# Refining a minibinder against a Pseudomonas DnaJ domain protein

A tryptophan offers its broad aromatic ring from a loop of the target, a DnaJ domain protein from Pseudomonas. The sequence used may represent just one domain.

Target sequence: MDPMGAPWSDKAGYVKDMPLLKDNGWSQITVDNSAGESAVYAKVTDAVGRRAFRHAFVPAGAVFSFAKMDPGLYLLKYKMLNTGCAFASGRILLEETPMGSQIKSSAYKLTLRKLQNRSVPFTRLKDDQF

Starting 89-residue minibinder: GPFDPRRARRLLAEAERALRRGAGLEEAQRRIAARAPDLVLAYARRRKGARPVPEERSPGDDNDPRELLRRIIGLIRAALREEARRRRR

Predicted starting complex, target first:
């Protein structure tokens, strides 16, 4: 069941009736679950993990992008739906900086792996920390 | 909310001290995140008419707390400089 008590969708996407905030920028956070064995429920939160701005379902084998993110400092939290185990990323800085007549935006990618994330610092969360 | 340069200067000073000491890096990041969420929003709004060019990034490129804090400091300094230019009018 999703956070609203409905069945999970069969496609990657935002969870219906949940907040979709920080949506006035050009940056993005991609959750790459292409090698994952479990669907995940992913949140983008403030950098202290207290308020969630976006909520998405990402099936096993799928890739989902939180698009049009405002620049800012965030966490990505996710829960593996097969086990209930939850994790948080390190802090994610999305920048938008001038580049002549263009703006350099941030396309941040997190790859979820079952076994080993050699350079990815995920912290295991207790249930009340998700 | 509106940009507050006094808060930004205080947070900048705290971040710079943490960087000099090599200690309290996570705490400094957390205080900035909690107290200055709008620094980056004001910056983004000023860029509305520009065309975005994505720069791809990943945790393997940015997992050093010291380097992350340096980048945050750079953003606060940029915001303060931009605010100072606007205030001179």
């Amino acid at each position: 069941m999703d956070p609203m008590g409905a069945p999970w969708s069969d496609k990657a996407g935002y969870v219906k009736d949940m907040p979709l905030l920080k949506d006035n920028g050009w940056s993005q956070i991609t959750v790459d679950n292409s090698a994952g064995e479990s669907a995940v429920y992913a949140k983008v939160t403030d950098a202290v993990g207290r308020r969630a701005f976006r909520h998405a379902f990402v099936p096993a084998g799928a890739v989902f992008s939180f698009a049009k993110m405002d620049p800012g400092l965030y966490l990505l939290k996710y829960k593996m739906l097969n086990t209930g185990c939850a994790f948080a990323s390190g802090r994610i800085l999305l920048e938008e900086t001038p580049m002549g007549s263009q703006i350099k935006s941030s396309a941040y990618k997190l790859t979820l792996r079952k076994l080993q994330n050699r350079s990815v610092p995920f912290t295991r969360l207790k249930d009340d920390q998700f | 909310g509106p940009f507050d340069p006094r808060r930004a200067r205080r947070l900048l000073a705290e971040a710079e001290r943490a960087l000099r000491r090599g200690a309290g890096l996570e705490e400094a990041q957390r205080r900035i995140a909690a107290r200055a969420p709008d620094l980056v929003l004001a910056y983004a709004r000023r860029r509305k008419g520009a065309r975005p060019v994505p720069e791809e990034r990943s945790p393997g490129d940015d997992n050093d707390p010291r380097e992350l804090l340096r980048r945050i400091i750079g953003l606060i300094r940029a915001a303060l400089r931009e605010e100072a230019r606007r205030r001179r009018r």

Binder residues 51 to 57 pair, backbone to backbone, with target strand residues 103 to 109, while three binder helices meet the surface around target Pro71, Arg91 and Glu95. All structures and binding effects here are computed, and none has been checked by experiment.

Replacements always refer to the binder. Each trial is compared with the parent sequence, the best design so far, and only improvements are carried forward.

## Trial 1: p.Ala50Met/p.Pro52Arg

Binder loop residue Ala50 rests on target Ile103, and strand residue Pro52 on the tryptophan, target Trp26. With both replaced, predicted affinity is lower. The binder cannot be placed reliably, though losing proline's fit against an aromatic ring is one possible cause.

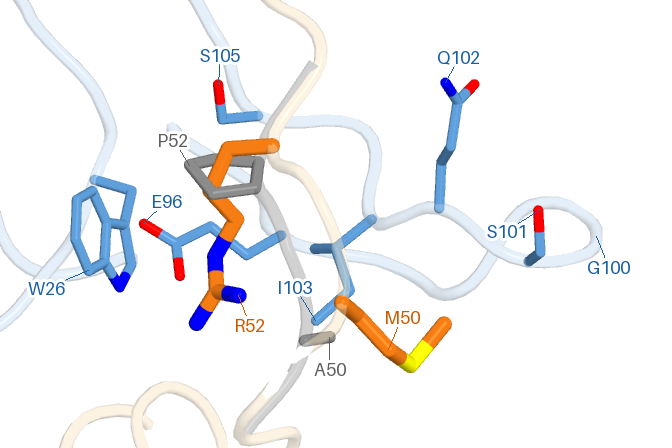
Replacements p.Ala50Met/p.Pro52Arg near target Trp26 and Ile103, with old side chains gray, new ones orange and target residues blue. In every panel, a dashed line is a polar contact in that particular model; the description keeps to bonds found in a majority of the models.

## Trial 2: p.Val40Gly/p.Arg57Ile

Binder Val40, in helix 3, touches target Pro71 and Gly72, while loop residue Arg57 pairs with the target strand and forms a salt bridge to target Glu95. The modelled interaction is essentially unchanged. Gly40 makes little contact, but Ile57 keeps the backbone hydrogen bonds and packing on target Tyr108, suggesting that the salt bridge is dispensable.

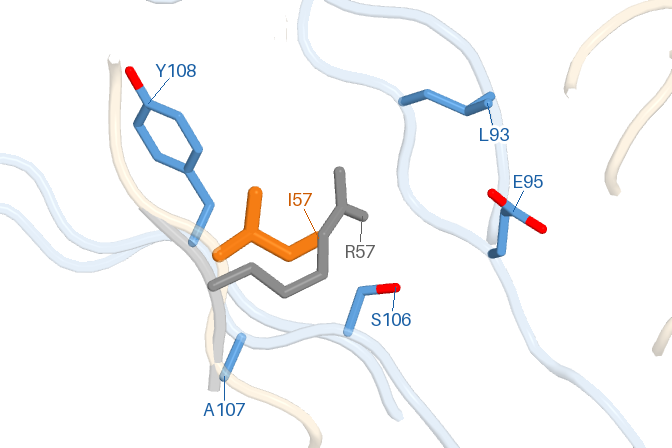
Replacement p.Arg57Ile near target Glu95 and Tyr108.

## Trial 3: p.Arg57Met/p.Ser58Lys

Binder Arg57 now changes alongside Ser58, which grazes target Tyr108 and Lys109. This design is inferior by the score. No dependable structure emerges to explain why, although the earlier tolerance of isoleucine argues against the lost salt bridge alone.

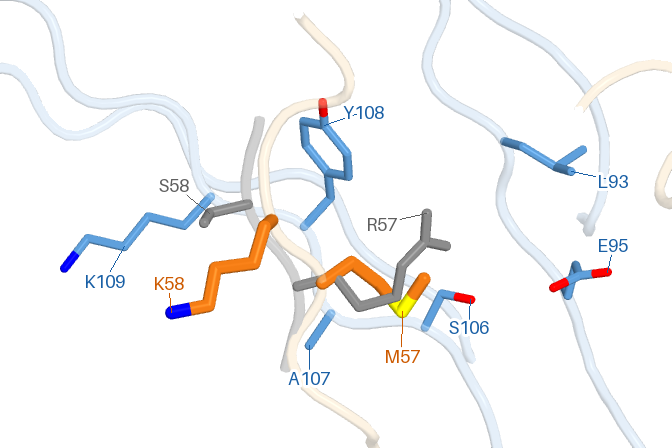
Replacements p.Arg57Met/p.Ser58Lys near target Glu95, Tyr108 and Lys109.

## Trial 4: p.Gln29Glu/p.Ala50Gly

Binder Gln29, in helix 2, hydrogen-bonds to target Arg91, and Ala50 meets target Ile103. Predicted affinity stays about level. Gly50 makes only glancing contacts. Binder Glu29 gains a salt bridge to Arg91 as binder Glu26 loses one, perhaps an even exchange.

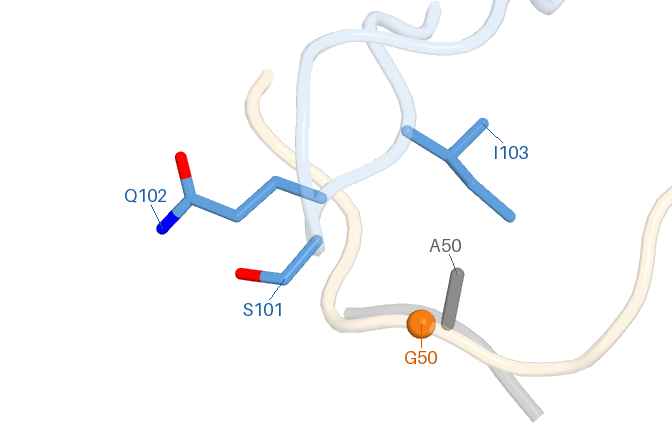
Replacement p.Ala50Gly near target Ser101 and Ile103.

## Trial 5: p.Ala44Asp/p.Glu55Asn

Binder Ala44, in helix 3, touches target Pro71. Strand residue Glu55 lies against target Lys104 and hydrogen-bonds to target Ser105 and Ala107. By the model, binding is about as likely as before. Asp44 has no stable partner, while Asn55 preserves the strand contacts, probably because those bonds use backbone atoms.

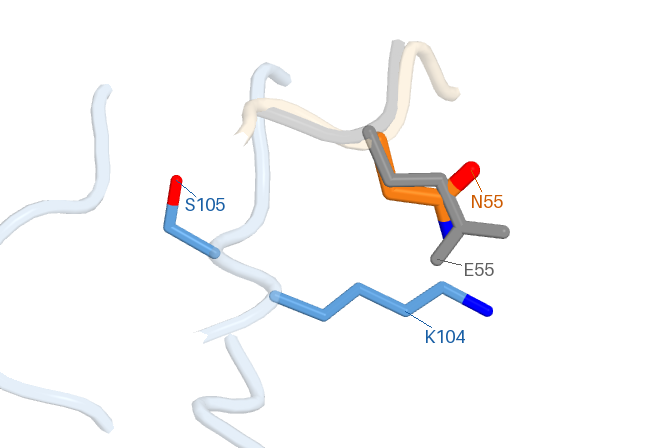
Replacement p.Glu55Asn near target Lys104 and Ser105.

## Trial 6: p.Pro52Leu/p.Val53Ile

In the binder strand, Pro52 meets target Trp26, and Val53 meets target Met99 and Gln102. The modelled interaction gets weaker, leaving the binder's placement uncertain. Both new residues are hydrophobic, so shape may matter here.

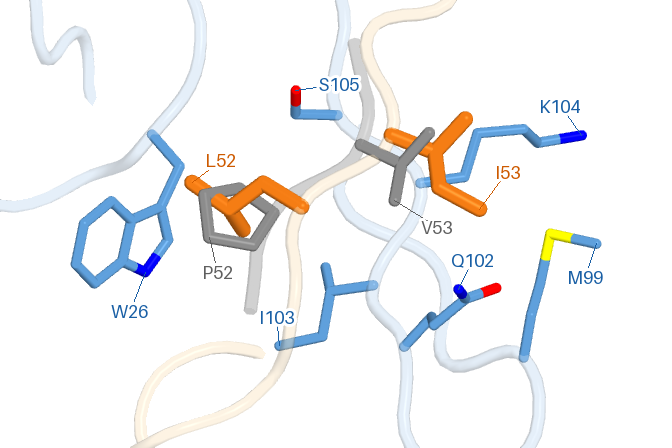
Replacements p.Pro52Leu/p.Val53Ile near target Trp26, Met99 and Gln102.

## Trial 7: p.Val53Tyr/p.Arg71Phe

Binder Val53 pairs with the target strand, and Arg71, in helix 4, forms a salt bridge with target Glu95. Predicted affinity is much lower, with no trustworthy arrangement to inspect. Removing the charge pair could contribute, as could the bulkier strand residue.

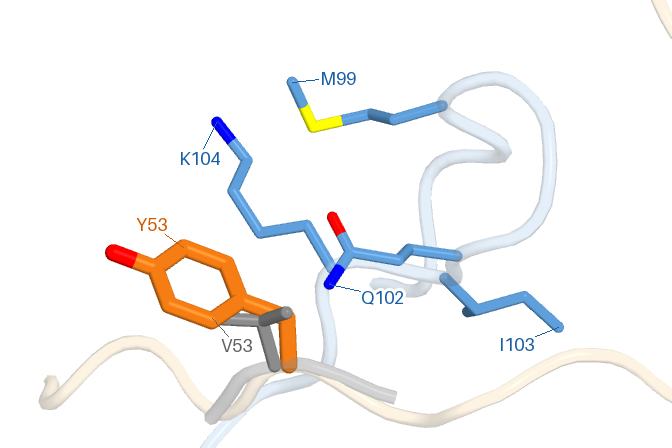
Replacement p.Val53Tyr near target Met99 and Gln102.

## Trial 8: p.Glu55Gln/p.Leu75Lys

Binder Glu55 contacts target Lys104, while Leu75, in helix 4, leans on target Leu93 and Glu95. The variant is less likely to bind, by the model, and its contacts are unresolved. Since position 55 tolerates asparagine, a charge replacing the nonpolar Leu75 is the likelier cause.

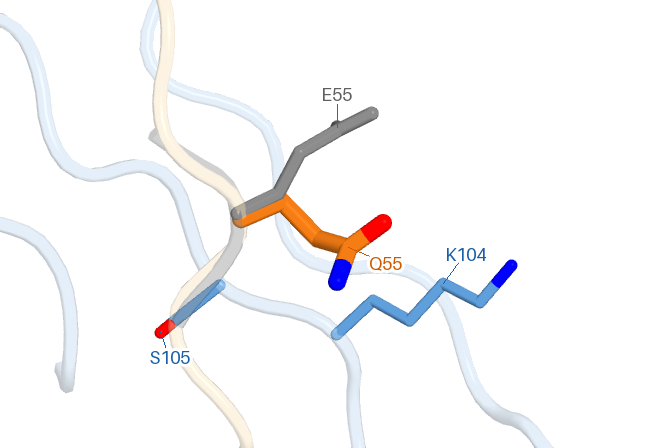
Replacement p.Glu55Gln near target Lys104 and Ser105.

## Trial 9: p.Arg30Glu/p.Glu55Val

Binder Arg30, in helix 2, only brushes target Val48 and Arg91, and Glu55 lies against target Lys104. The design is superior by the score and becomes the parent sequence.

Glu30 packs against both target neighbours and forms a salt bridge with Arg91, turning like charges into opposite ones, although binder Glu26 trades its own bridge for a backbone hydrogen bond. Val55 keeps the existing contacts, and its branched side chain suits a strand. Either replacement could account for the gain.

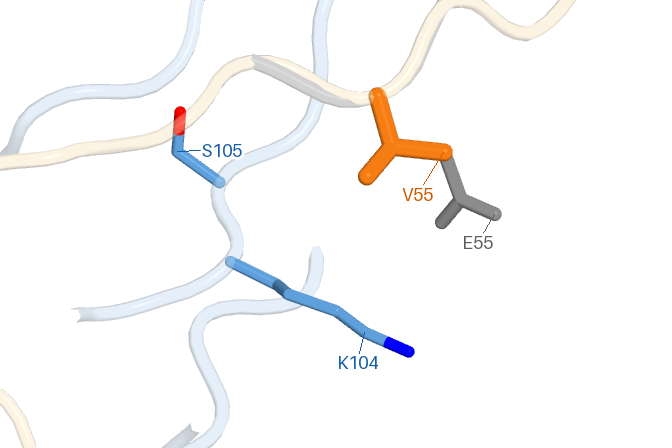
Replacement p.Glu55Val near target Lys104 and Ser105.

## Trial 10: p.Arg57Lys/p.Asn63Asp

In the binder loop, Arg57 bridges to target Glu95, and Asn63 skims target Gly90 and Pro121. Predicted affinity falls. Lys57 retains arginine's contacts and adds a hydrogen bond, while Asp63 remains peripheral, so local contacts explain little. Elsewhere, helix 2 loses two of its links, to target Arg91 and Val48.

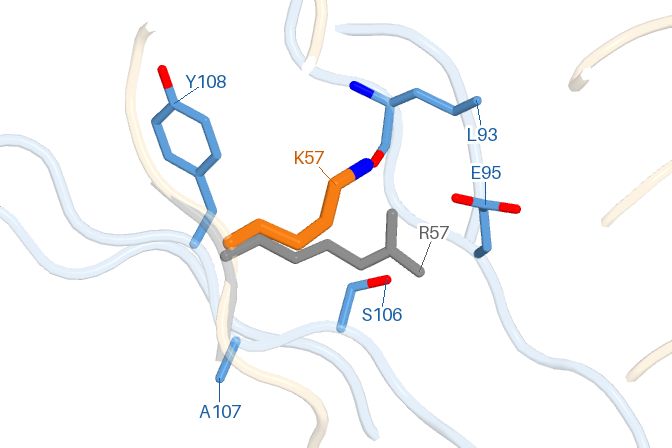
Replacement p.Arg57Lys near target Leu93, Glu95 and Tyr108.

## Trial 11: p.Arg47Pro/p.Leu75Glu

Binder loop residue Arg47 touches target Pro98 and Ile103, and Leu75 touches target Leu93 and Glu95. The modelled interaction weakens. Pro47 keeps only the Ile103 contact, and Glu75 brings a negative charge close to Glu95, where repulsion is plausible.

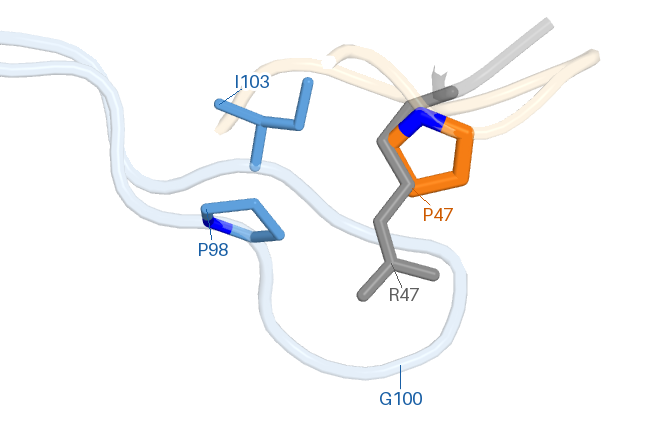
Replacement p.Arg47Pro near target Pro98 and Ile103.

## Trial 12: p.Tyr43Trp/p.Ala44Leu

In binder helix 3, Tyr43 rests on target Pro98, while Ala44 scarcely reaches target Glu96 and Ile103. The larger pair is inferior by the score. Trp43 keeps its partner and Leu44 packs more closely, but binder Leu75 leaves target Leu93, so added bulk may disturb the fit elsewhere.

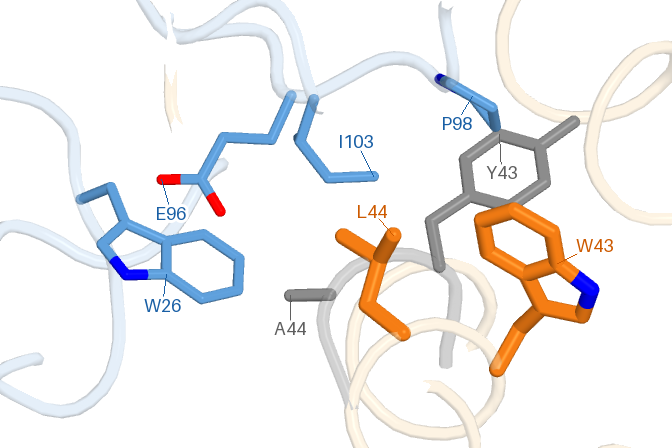
Replacements p.Tyr43Trp/p.Ala44Leu near target Glu96, Pro98 and Ile103.

## Trial 13: p.Leu41Phe/p.Pro54Leu

Binder Leu41, in helix 3, contacts target Asp70 and Pro71, and strand residue Pro54 hardly meets target Ser105 and Ala107. Predicted affinity is much higher, and this becomes the parent sequence.

Phe41 settles against target Pro71, Gly72 and Leu93, with a backbone hydrogen bond to target Glu96. Leu54 spans target Ser27, Gln28 and Ser105 through Ala107. The ring probably covers its nonpolar patch more fully, while leucine offers more reach than proline and better suits a strand. Their contributions are not separated here.

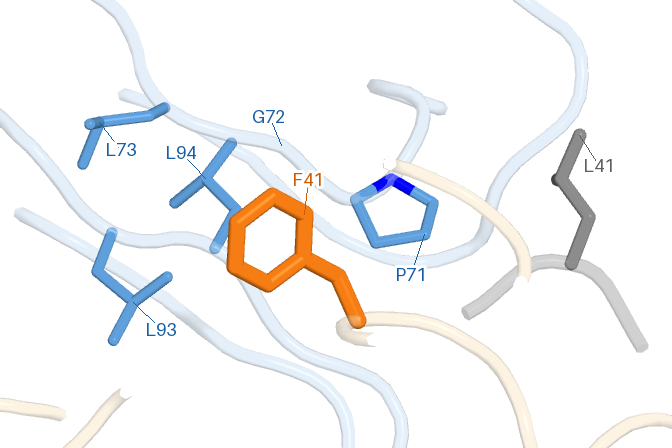
Replacement p.Leu41Phe near target Pro71, Gly72 and Leu93, with the old binder overlaid on the new pose.

## Trial 14: p.Gln29Leu/p.Leu75Gln

Binder Gln29 hydrogen-bonds to target Arg91, and Leu75 lies against target Glu95. The modelled interaction gets far weaker. Leu29 touches target Leu73 and Arg91, but its side chain cannot hydrogen-bond, and Gln75 makes only faint contact. Either loss may matter.

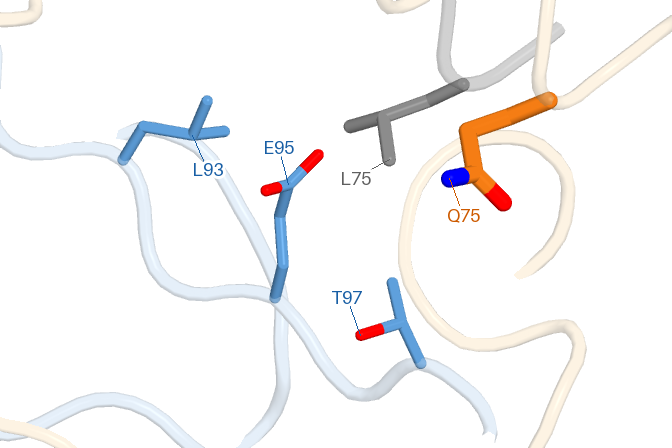
Replacement p.Leu75Gln near target Glu95 and Thr97.

## Trial 15: p.Phe41Leu/p.Leu75Gln

Binder Phe41 covers target Pro71, Gly72 and Leu93, and Leu75 meets target Glu95. By the model, the variant is much less likely to bind. Gln75 still touches Glu95, but Leu41 loses close packing and the backbone bond, suggesting that the ring helps seat helix 3.

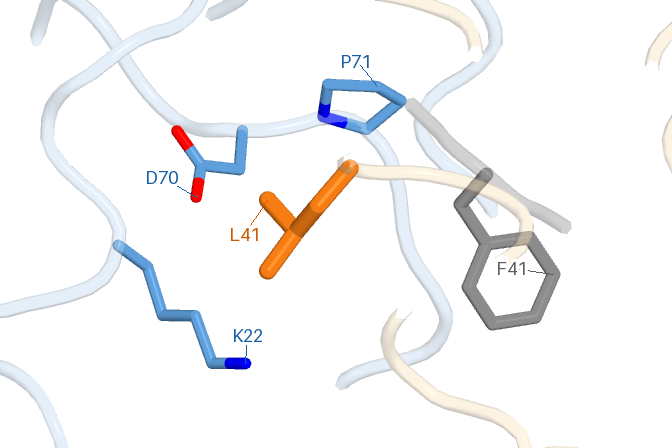
Replacement p.Phe41Leu near target Asp70 and Pro71, with the old binder overlaid on the new pose.

## Trial 16: p.Pro37Phe/p.Leu75Gln

Binder Pro37, in helix 3, has no lasting contact, whereas Leu75 meets target Glu95. The result is markedly inferior by the score. Gln75 adds a hydrogen bond to target Thr97. Phe37 occupies the patch used by binder Phe41, which shifts, so the rings may compete.

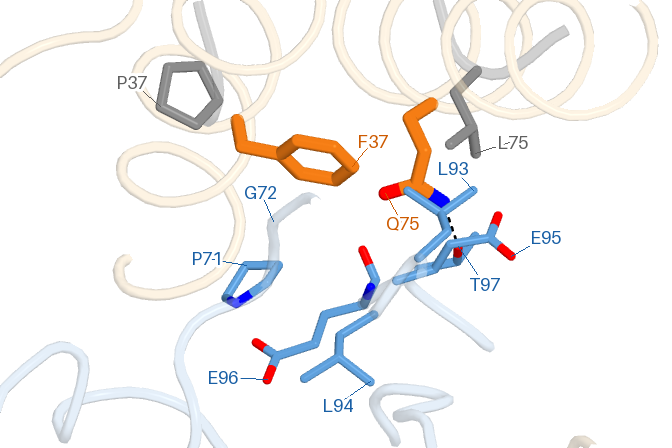
Replacements p.Pro37Phe/p.Leu75Gln near target Pro71, Leu93 and Glu95.

## Trial 17: p.Pro37Phe/p.Lys48Arg

Neither binder Pro37 nor loop residue Lys48 consistently touches the target. Predicted affinity drops sharply. Arg48 stays unengaged, while Phe37 again intrudes on Phe41's patch and binder Glu30 loses its salt bridge. The extra ring is the likelier culprit.

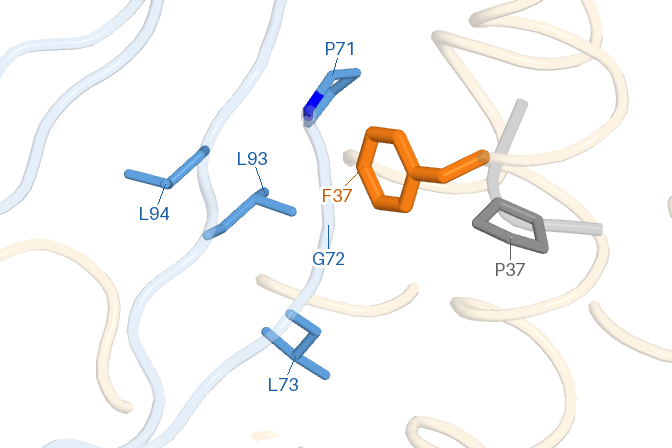
Replacement p.Pro37Phe near target Pro71, Gly72 and Leu93.

## Trial 18: p.Phe41Leu/p.Lys48Arg

Binder Phe41, on its nonpolar target patch, changes together with the unengaged Lys48. The modelled interaction becomes much weaker. Leu41 retains only target Pro71, and binder residues 42 to 44 lose packing too. Arg48 finds no partner, which points toward the missing ring without proving it responsible.

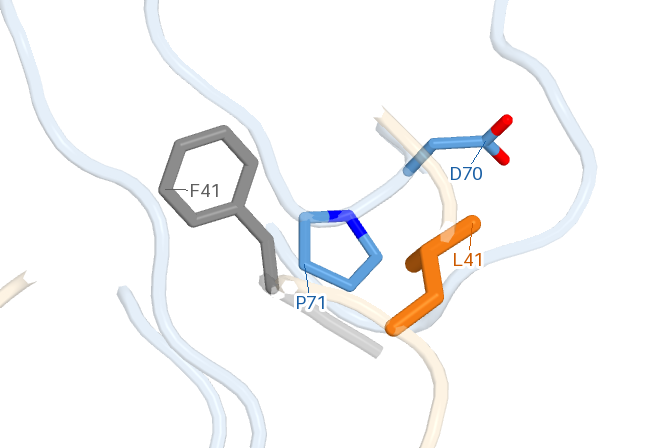
Replacement p.Phe41Leu near target Asp70 and Pro71, with the old binder overlaid on the new pose.

## Trial 19: p.Arg51Ser/p.Val53Tyr

Binder Arg51 pairs with the backbone of target Ile103, and Val53 rests on target Met99 and Gln102. Predicted affinity is lower. Both new residues preserve those contacts, but binder Arg45 loses target Asn24, Trp26 and Glu96, suggesting an indirect cost.

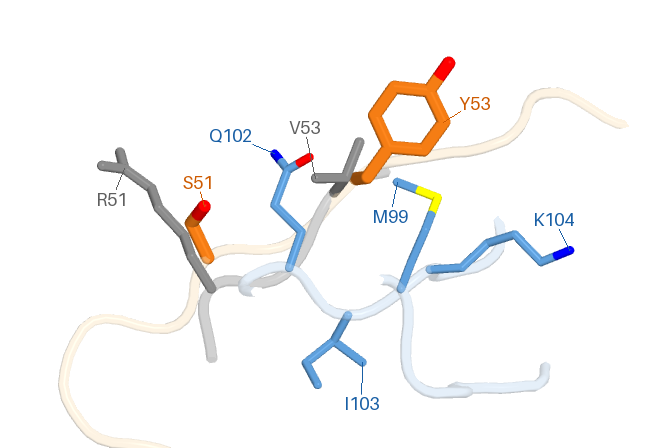
Replacements p.Arg51Ser/p.Val53Tyr near target Met99, Gln102 and Ile103.

## What this target wants from a binder

The best design, from trial 13, carries p.Arg30Glu/p.Leu41Phe/p.Pro54Leu/p.Glu55Val and has much higher predicted affinity than the start.

Final sequence: GPFDPRRARRLLAEAERALRRGAGLEEAQERIAARAPDLVFAYARRRKGARPVLVERSPGDDNDPRELLRRIIGLIRAALREEARRRRR

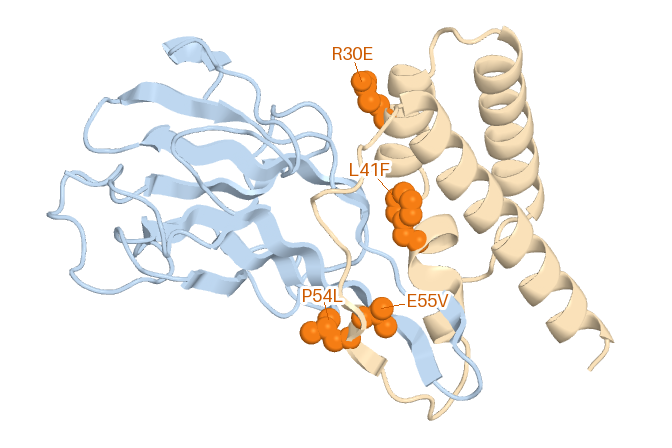
The final complex, with target pale blue, binder pale orange and side chains that differ from the start as orange spheres.

The predictions favor a binder strand paired with target residues 103 to 107, with proline at 52 against target Trp26, compact valine at 53, leucine at 54 and valine at 55. On the binder helices, they favor an aromatic ring at 41 over target Pro71, Gly72 and Leu93. Target Arg91 is best met by a polar residue at 29 and an acid at 30, and target Glu95 by arginine at 71 and leucine at 75.

They disfavor a second ring at binder position 37, extra bulk at 43 and 44 together, larger residues at 52 or 53, and polar or charged residues at 75. Because every trial pairs two replacements, each preference for a single position remains an inference.